The target is a DUF4296 domain-containing protein from a Lentimicrobiaceae bacterium.

Target sequence: MEIKRLKILALTVLLFLMSCDNNSKEKTTVPSVVLTEKQMVDIITDVQIIEQAINYRRGKNIKITNLKTKGFDAVFDHYGITDSIFLENLDYYNSNPVLMKSIMDSVNVYFKSMKNTEEMK

Starting minibinder: SSDKEFREKQEAALESFREAVESGNYSAEELIKLIQEAGDELVDFAADNDLPAISFLAVNKVVDEFEEVLKEALAAQ

Nothing here is measured in a lab: every structure and every effect is a computational prediction.

## Candidate 1: D50N

What happens when D50N removes a negative charge from a binder loop?

Result: The candidate is predicted to bind worse, so the starting design remains the current lead. Binder D50 hydrogen-bonds to target H78 and rests against it, whereas asparagine only grazes it. The two side chains are nearly the same size, which suggests that the carboxylate itself suits this histidine.

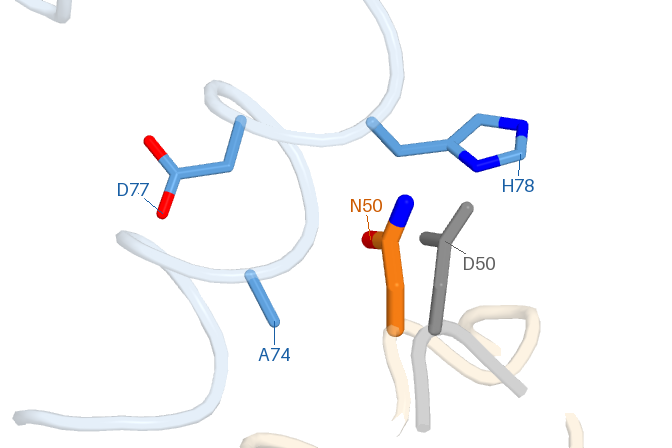
D50N beside target A74, D77 and H78, with the old side chain in gray, the new one in orange and target residues in blue. Here and below, any dashes link polar atoms that lie close in one sampled model; the discussion ignores those that don't recur across predictions.

## Candidate 2: V43Y

How does V43Y, which puts an aromatic ring on binder helix 2, fare?

Result: Predicted binding is about the same, and the mutation is not kept. Valine contacts target L67 and K70, while tyrosine contacts target I64 and L67. Other gains and losses may cancel: binder I35 reaches target I62, for example, but binder F56 loses target G71 and A74.

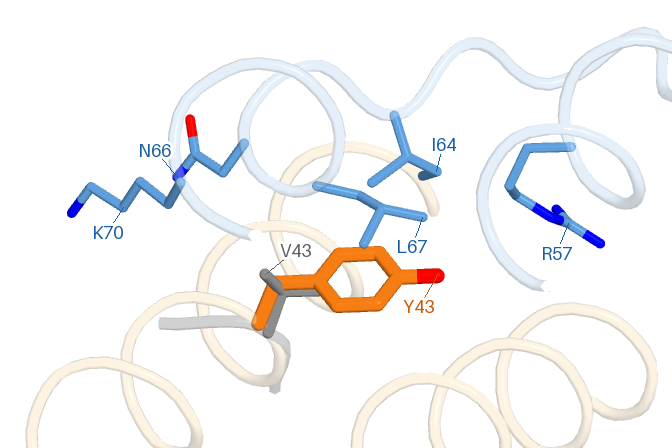
V43Y with target R57, I64, N66, L67 and K70.

## Candidate 3: Q10M and Q36E

What comes of pairing Q10M in binder helix 1 with Q36E in helix 2?

Result: This candidate is predicted to bind better and becomes the current lead. Binder position 10 has no lasting target contact either way. Binder Q36 only brushes target I62 and K63, while E36 lies against K63 and hydrogen-bonds to its backbone. A negative charge near a lysine is plausibly helpful, but neither mutation is tested alone, so neither can take the credit.

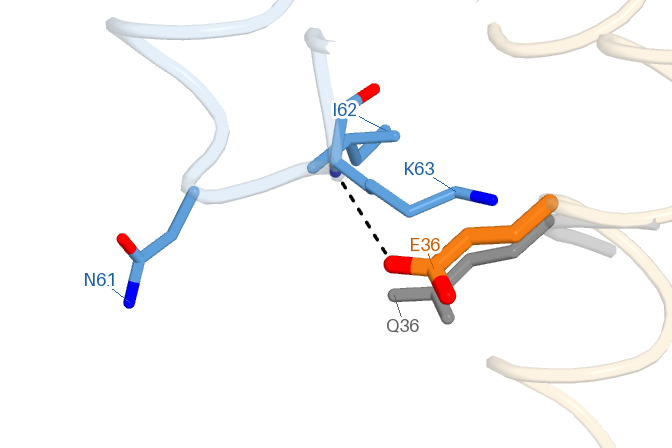
Q36E next to target N61, I62 and K63.

## Candidate 4: D64W

What if D64W swaps an acid for a bulky ring in binder helix 3?

Result: The candidate is predicted to bind about as well as the current lead, which stays. Binder D64 touches and hydrogen-bonds to target Y56 and forms a salt bridge with target K60. Tryptophan keeps only a glancing contact with Y56. The contacts do not explain why this costs so little.

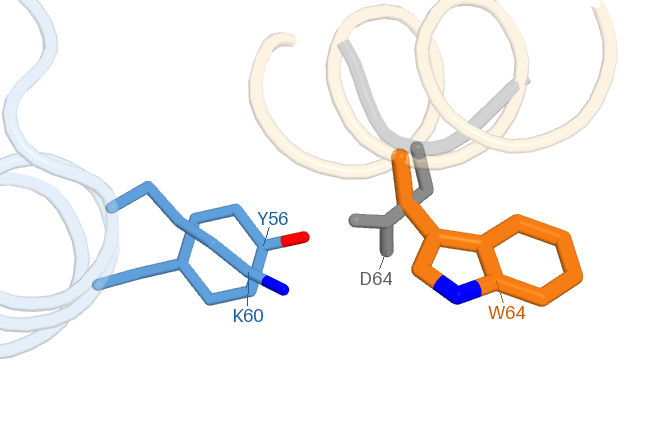
D64W facing target Y56 and K60.

## Candidate 5: D3E

Does D3E, which lengthens an acidic side chain in binder helix 1, matter?

Result: Predicted binding is essentially unchanged, and D3 stays. Neither residue makes a consistent contact with the target, and the charge is the same.

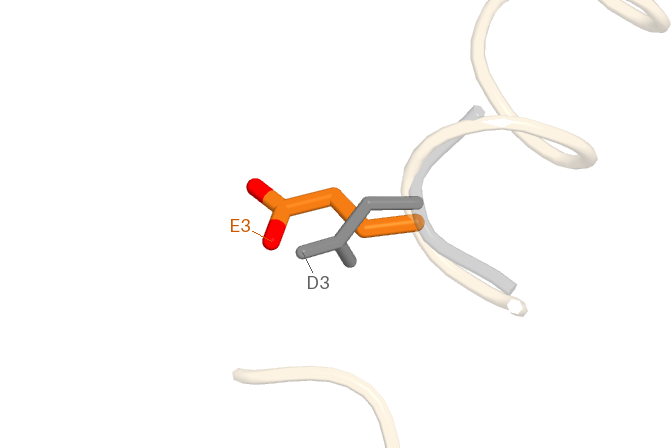
D3E, with no target residue near enough to show.

## Candidate 6: I32T

What does I32T, a smaller and more polar residue in binder helix 2, do?

Result: The design is predicted to bind better, and I32T joins Q10M and Q36E in the current lead. The contacts offer no explanation. Neither side chain steadily engages the target, binder E36 loses its hydrogen bond to the target K63 backbone, and binder E67 stops resting against target K60.

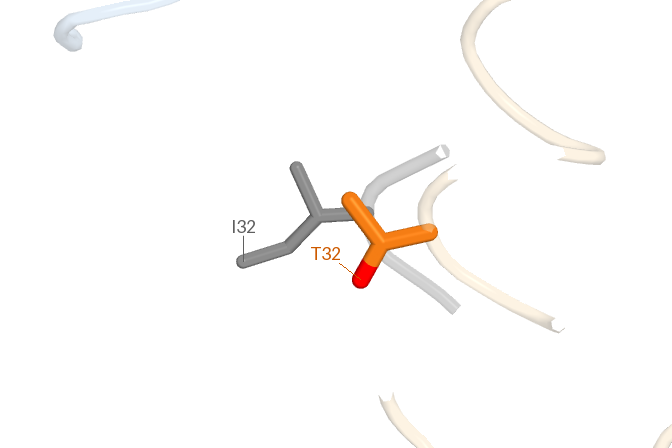
I32T, with no target residue within drawing range.

## Candidate 7: N60F

How does the interface respond to N60F, which replaces an amide with an aromatic ring in binder helix 3?

Result: It is predicted to bind far worse, and N60 stays. Asparagine lies against target Y56 and hydrogen-bonds to target R57 and the target A53 backbone. Phenylalanine touches all three, plus target I64 and L67, but its ring cannot make those hydrogen bonds. Binder F56 and L57 also lose target G71 and I49, respectively. A precise polar fit seems to count for more here than extra hydrophobic surface.

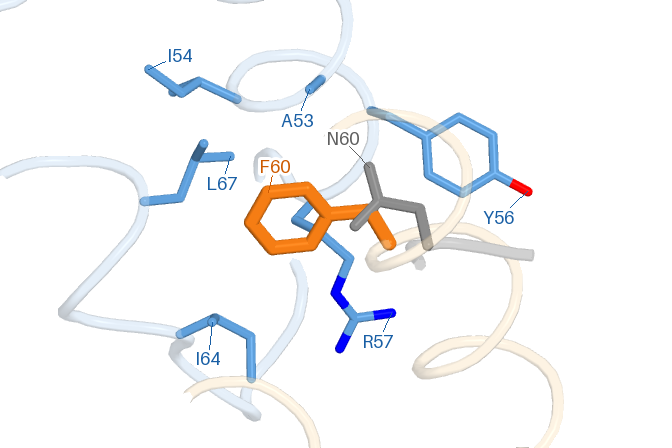
N60F among target A53, I54, Y56, R57, I64 and L67.

## Candidate 8: D50P

What happens when D50P puts a rigid proline in the binder loop?

Result: This candidate is predicted to bind worse and is dropped. Proline's backbone hydrogen-bonds to target H78, but the aspartate's side-chain bond and packing are gone, and several contacts shift elsewhere. As with D50N, the likely lesson is that this histidine favors the acidic side chain.

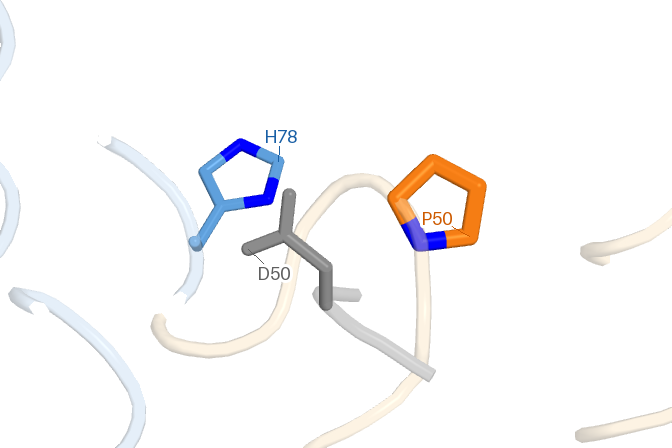
D50P near target H78, with the old binder overlaid on the new pose.

## Candidate 9: D64W with T32

How does D64W fare now that the current lead carries I32T?

Result: This time it is predicted to bind worse, so D64 stays. Tryptophan again gives up the hydrogen bond to target Y56 and the salt bridge to target K60, and binder L57 now loses target I49 too. The local losses match those in candidate 4, so their cost appears to depend on the rest of the design.

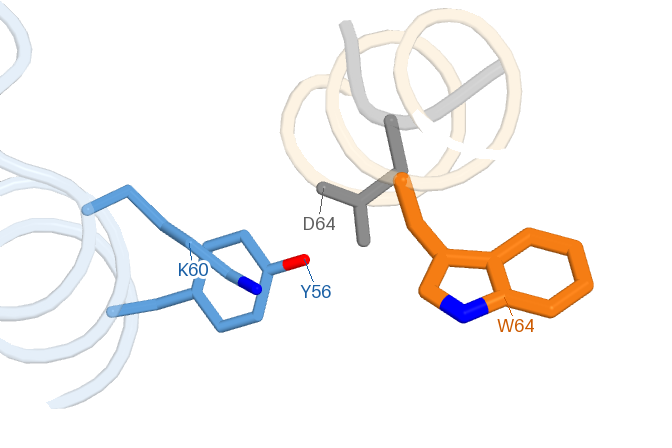
D64W alongside target Y56 and K60.

## Candidate 10: V43M

What about V43M, a longer and more flexible side chain on binder helix 2?

Result: The candidate is predicted to bind worse and is set aside. Like tyrosine, methionine keeps target L67 and trades target K70 for I64, while binder D64 loses its salt bridge to target K60. Similar changes are tolerated in candidate 2, so they do not fully explain the drop.

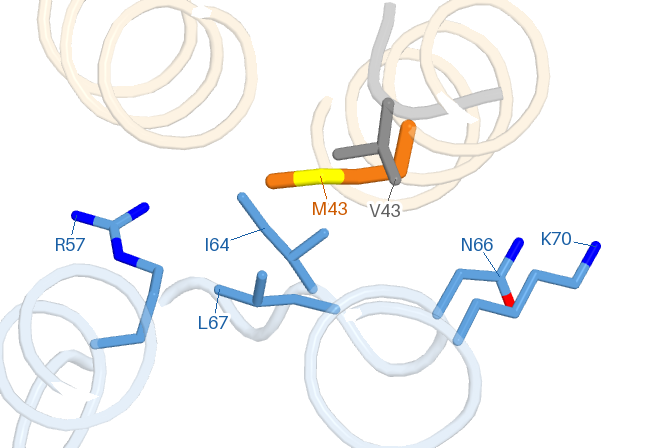
V43M with target R57, I64, N66, L67 and K70.

## Candidate 11: K61P

What does K61P, a proline within binder helix 3, do?

Result: The design is predicted to bind far worse, and K61 stays. Lysine only skims target K121, and proline has no lasting contact, so little is lost directly. Proline lacks the backbone NH that a helix needs, and it probably disturbs the helix carrying much of the interface.

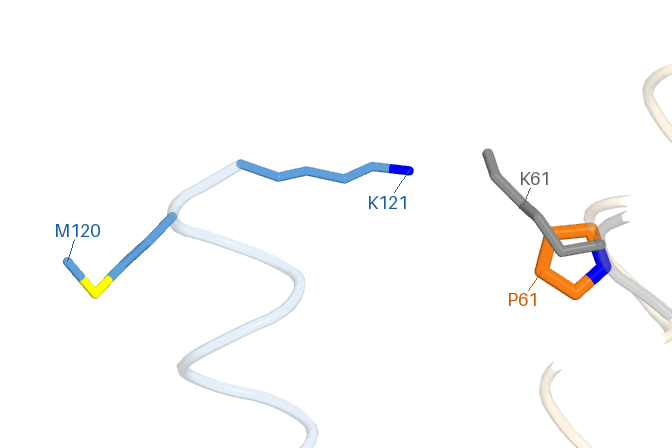
K61P near target M120 and K121.

## Candidate 12: A53I and V59E

What follows from combining A53I and V59E in binder helix 3?

Result: This candidate is predicted to bind far worse, and neither mutation is kept. In the current lead, binder A53 nestles against target D46 and I49, and binder V59 just reaches target R57. The mutated binder cannot be placed reliably, so its contacts are unknown. Crowding from isoleucine, the new charge or both could be responsible.

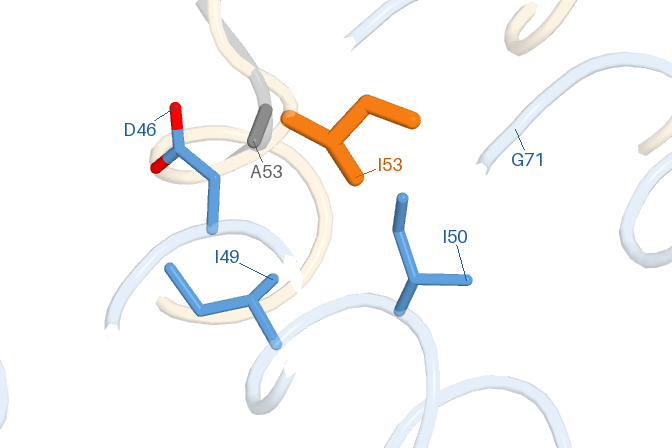
A53I with target D46, I49, I50 and G71.

## Candidate 13: A53V

How does A53V, a more modest enlargement at that binder position, do alone?

Result: It is predicted to bind far worse, so alanine stays. Valine retains target D46 and I49 and adds target I50, but more contact need not mean a better fit. The site may have room only for a small side chain, and branched valine also suits a helix less well.

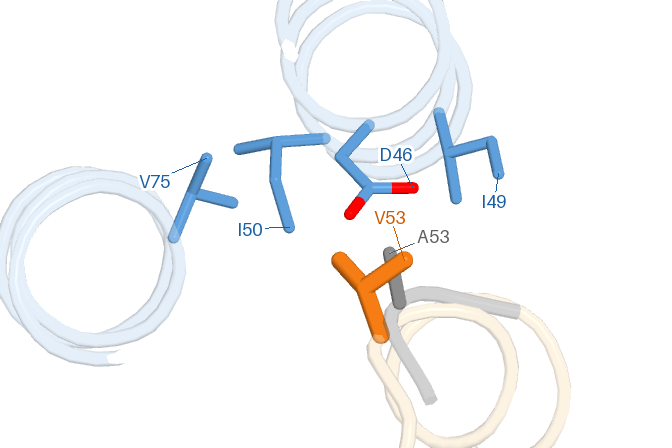
A53V against target D46, I49, I50 and V75.

## Candidate 14: L57F

What if L57F exchanges leucine for an aromatic ring in binder helix 3?

Result: The candidate is predicted to bind better and becomes the current lead. Both residues contact target Q52 and A53, but phenylalanine leaves target I49 and reaches Y56 and M120. Tyrosine and methionine are good partners for an aromatic ring, which may explain the gain. Binder E36 and D40 also gain hydrogen bonds to the backbone of target K63 and T65, respectively, although binder V43 loses target K70 and binder D64 loses its salt bridge to target K60.

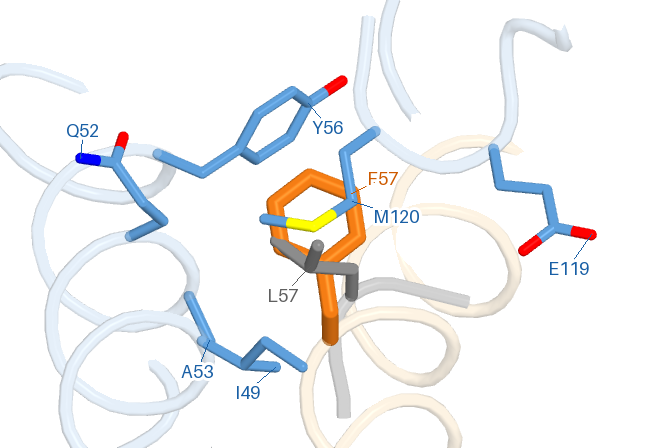
L57F among target I49, Q52, A53, Y56, E119 and M120.

## Candidate 15: V43Y with F57

How does V43Y fare in a binder that carries L57F?

Result: Now it is predicted to bind far worse, and V43 stays. Valine sits against target N66 and L67, while tyrosine again contacts target I64 and L67. The contacts alone do not explain the contrast with candidate 2, though this version of the interface may have less freedom to accommodate a large ring.

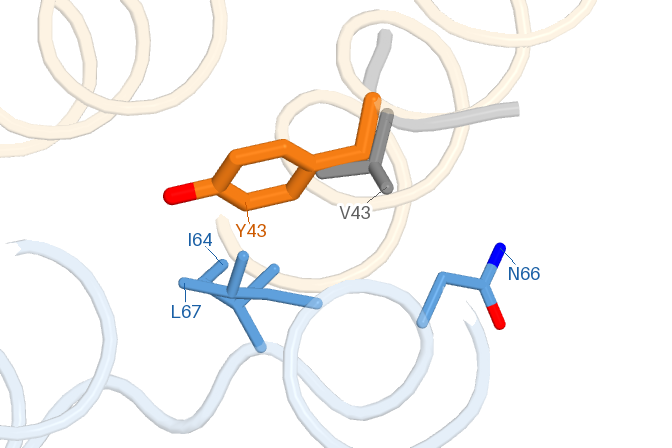
V43Y beside target I64, N66 and L67.

## Candidate 16: D40R

What happens when D40R reverses a charge on binder helix 2?

Result: Predicted binding holds about level, and the current lead is unchanged. Arginine loses aspartate's hydrogen bonds to the backbone of target T65 and N66, but still rests against N66 and bonds to it through its own backbone. That bond needs no particular side chain, which may explain the tolerance. Binder V43 also regains target K70.

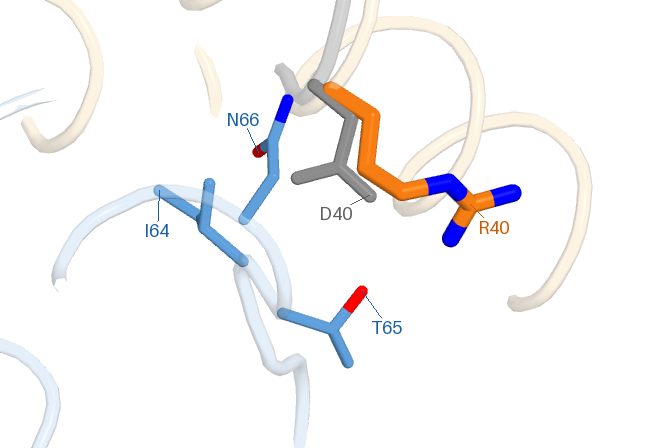
D40R next to target I64, T65 and N66.

## Candidate 17: A53L and N60D

What is the effect of A53L together with N60D in binder helix 3?

Result: The candidate is predicted to bind far worse and is discarded. Leucine keeps target D46 and I49 and adds target V75. Aspartate forms a salt bridge with target R57 but loses asparagine's hydrogen bond to the target A53 backbone, probably because its side chain lacks a donor. Earlier candidates make both mutations suspect, but their effects cannot be separated.

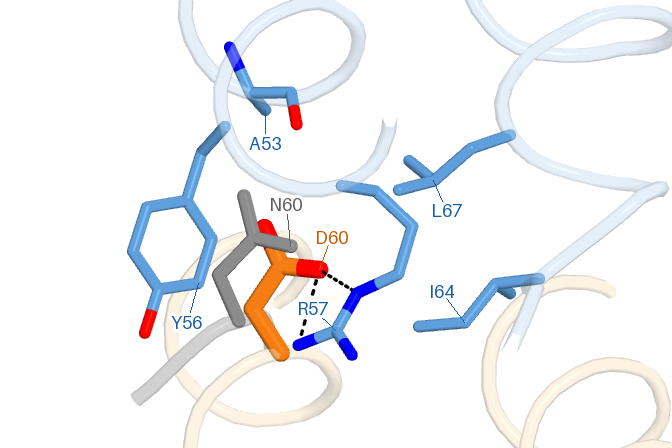
N60D among target A53, Y56, R57, I64 and L67.

## What this target wants

The best design overall is candidate 14, which carries Q10M, I32T, Q36E and L57F. It is predicted to bind far better than the starting design, with a confidently modelled interface.

Final sequence: SSDKEFREKMEAALESFREAVESGNYSAEELTKLIEEAGDELVDFAADNDLPAISFFAVNKVVDEFEEVLKEALAAQ

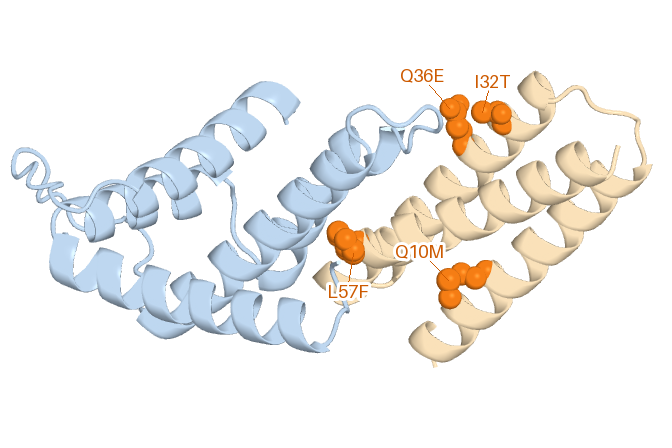
The final complex, with the target in pale blue, the binder in pale orange and the mutated side chains as orange spheres.

The predictions favor an interface centered on binder helix 3. It needs a small alanine at 53 against target D46 and I49, phenylalanine at 57 reaching target Y56 and M120, and asparagine at 60 bonding to target R57 and the target A53 backbone. Binder F56, never varied, covers target I50, L67 and A74. Aspartate is favored at binder loop position 50, opposite target H78, and is the safer choice at binder position 64, where it ends up engaging target Y56 and R57.

On binder helix 2, the predictions favor a compact valine at 43 against target L67, while position 40 accepts either aspartate or arginine. Binder D44, also never varied, forms a salt bridge with target K70. Binder T32 and the M10/E36 pair are worth keeping, though the source of their benefit is uncertain.

The predictions argue against proline within binder helix 3, larger residues at 43 or 53, and trading the hydrogen-bonding side chains at 60 or 64 for aromatic bulk. A mutation tolerated in one design can hurt in the next, so it is worth checking again whenever the current lead changes.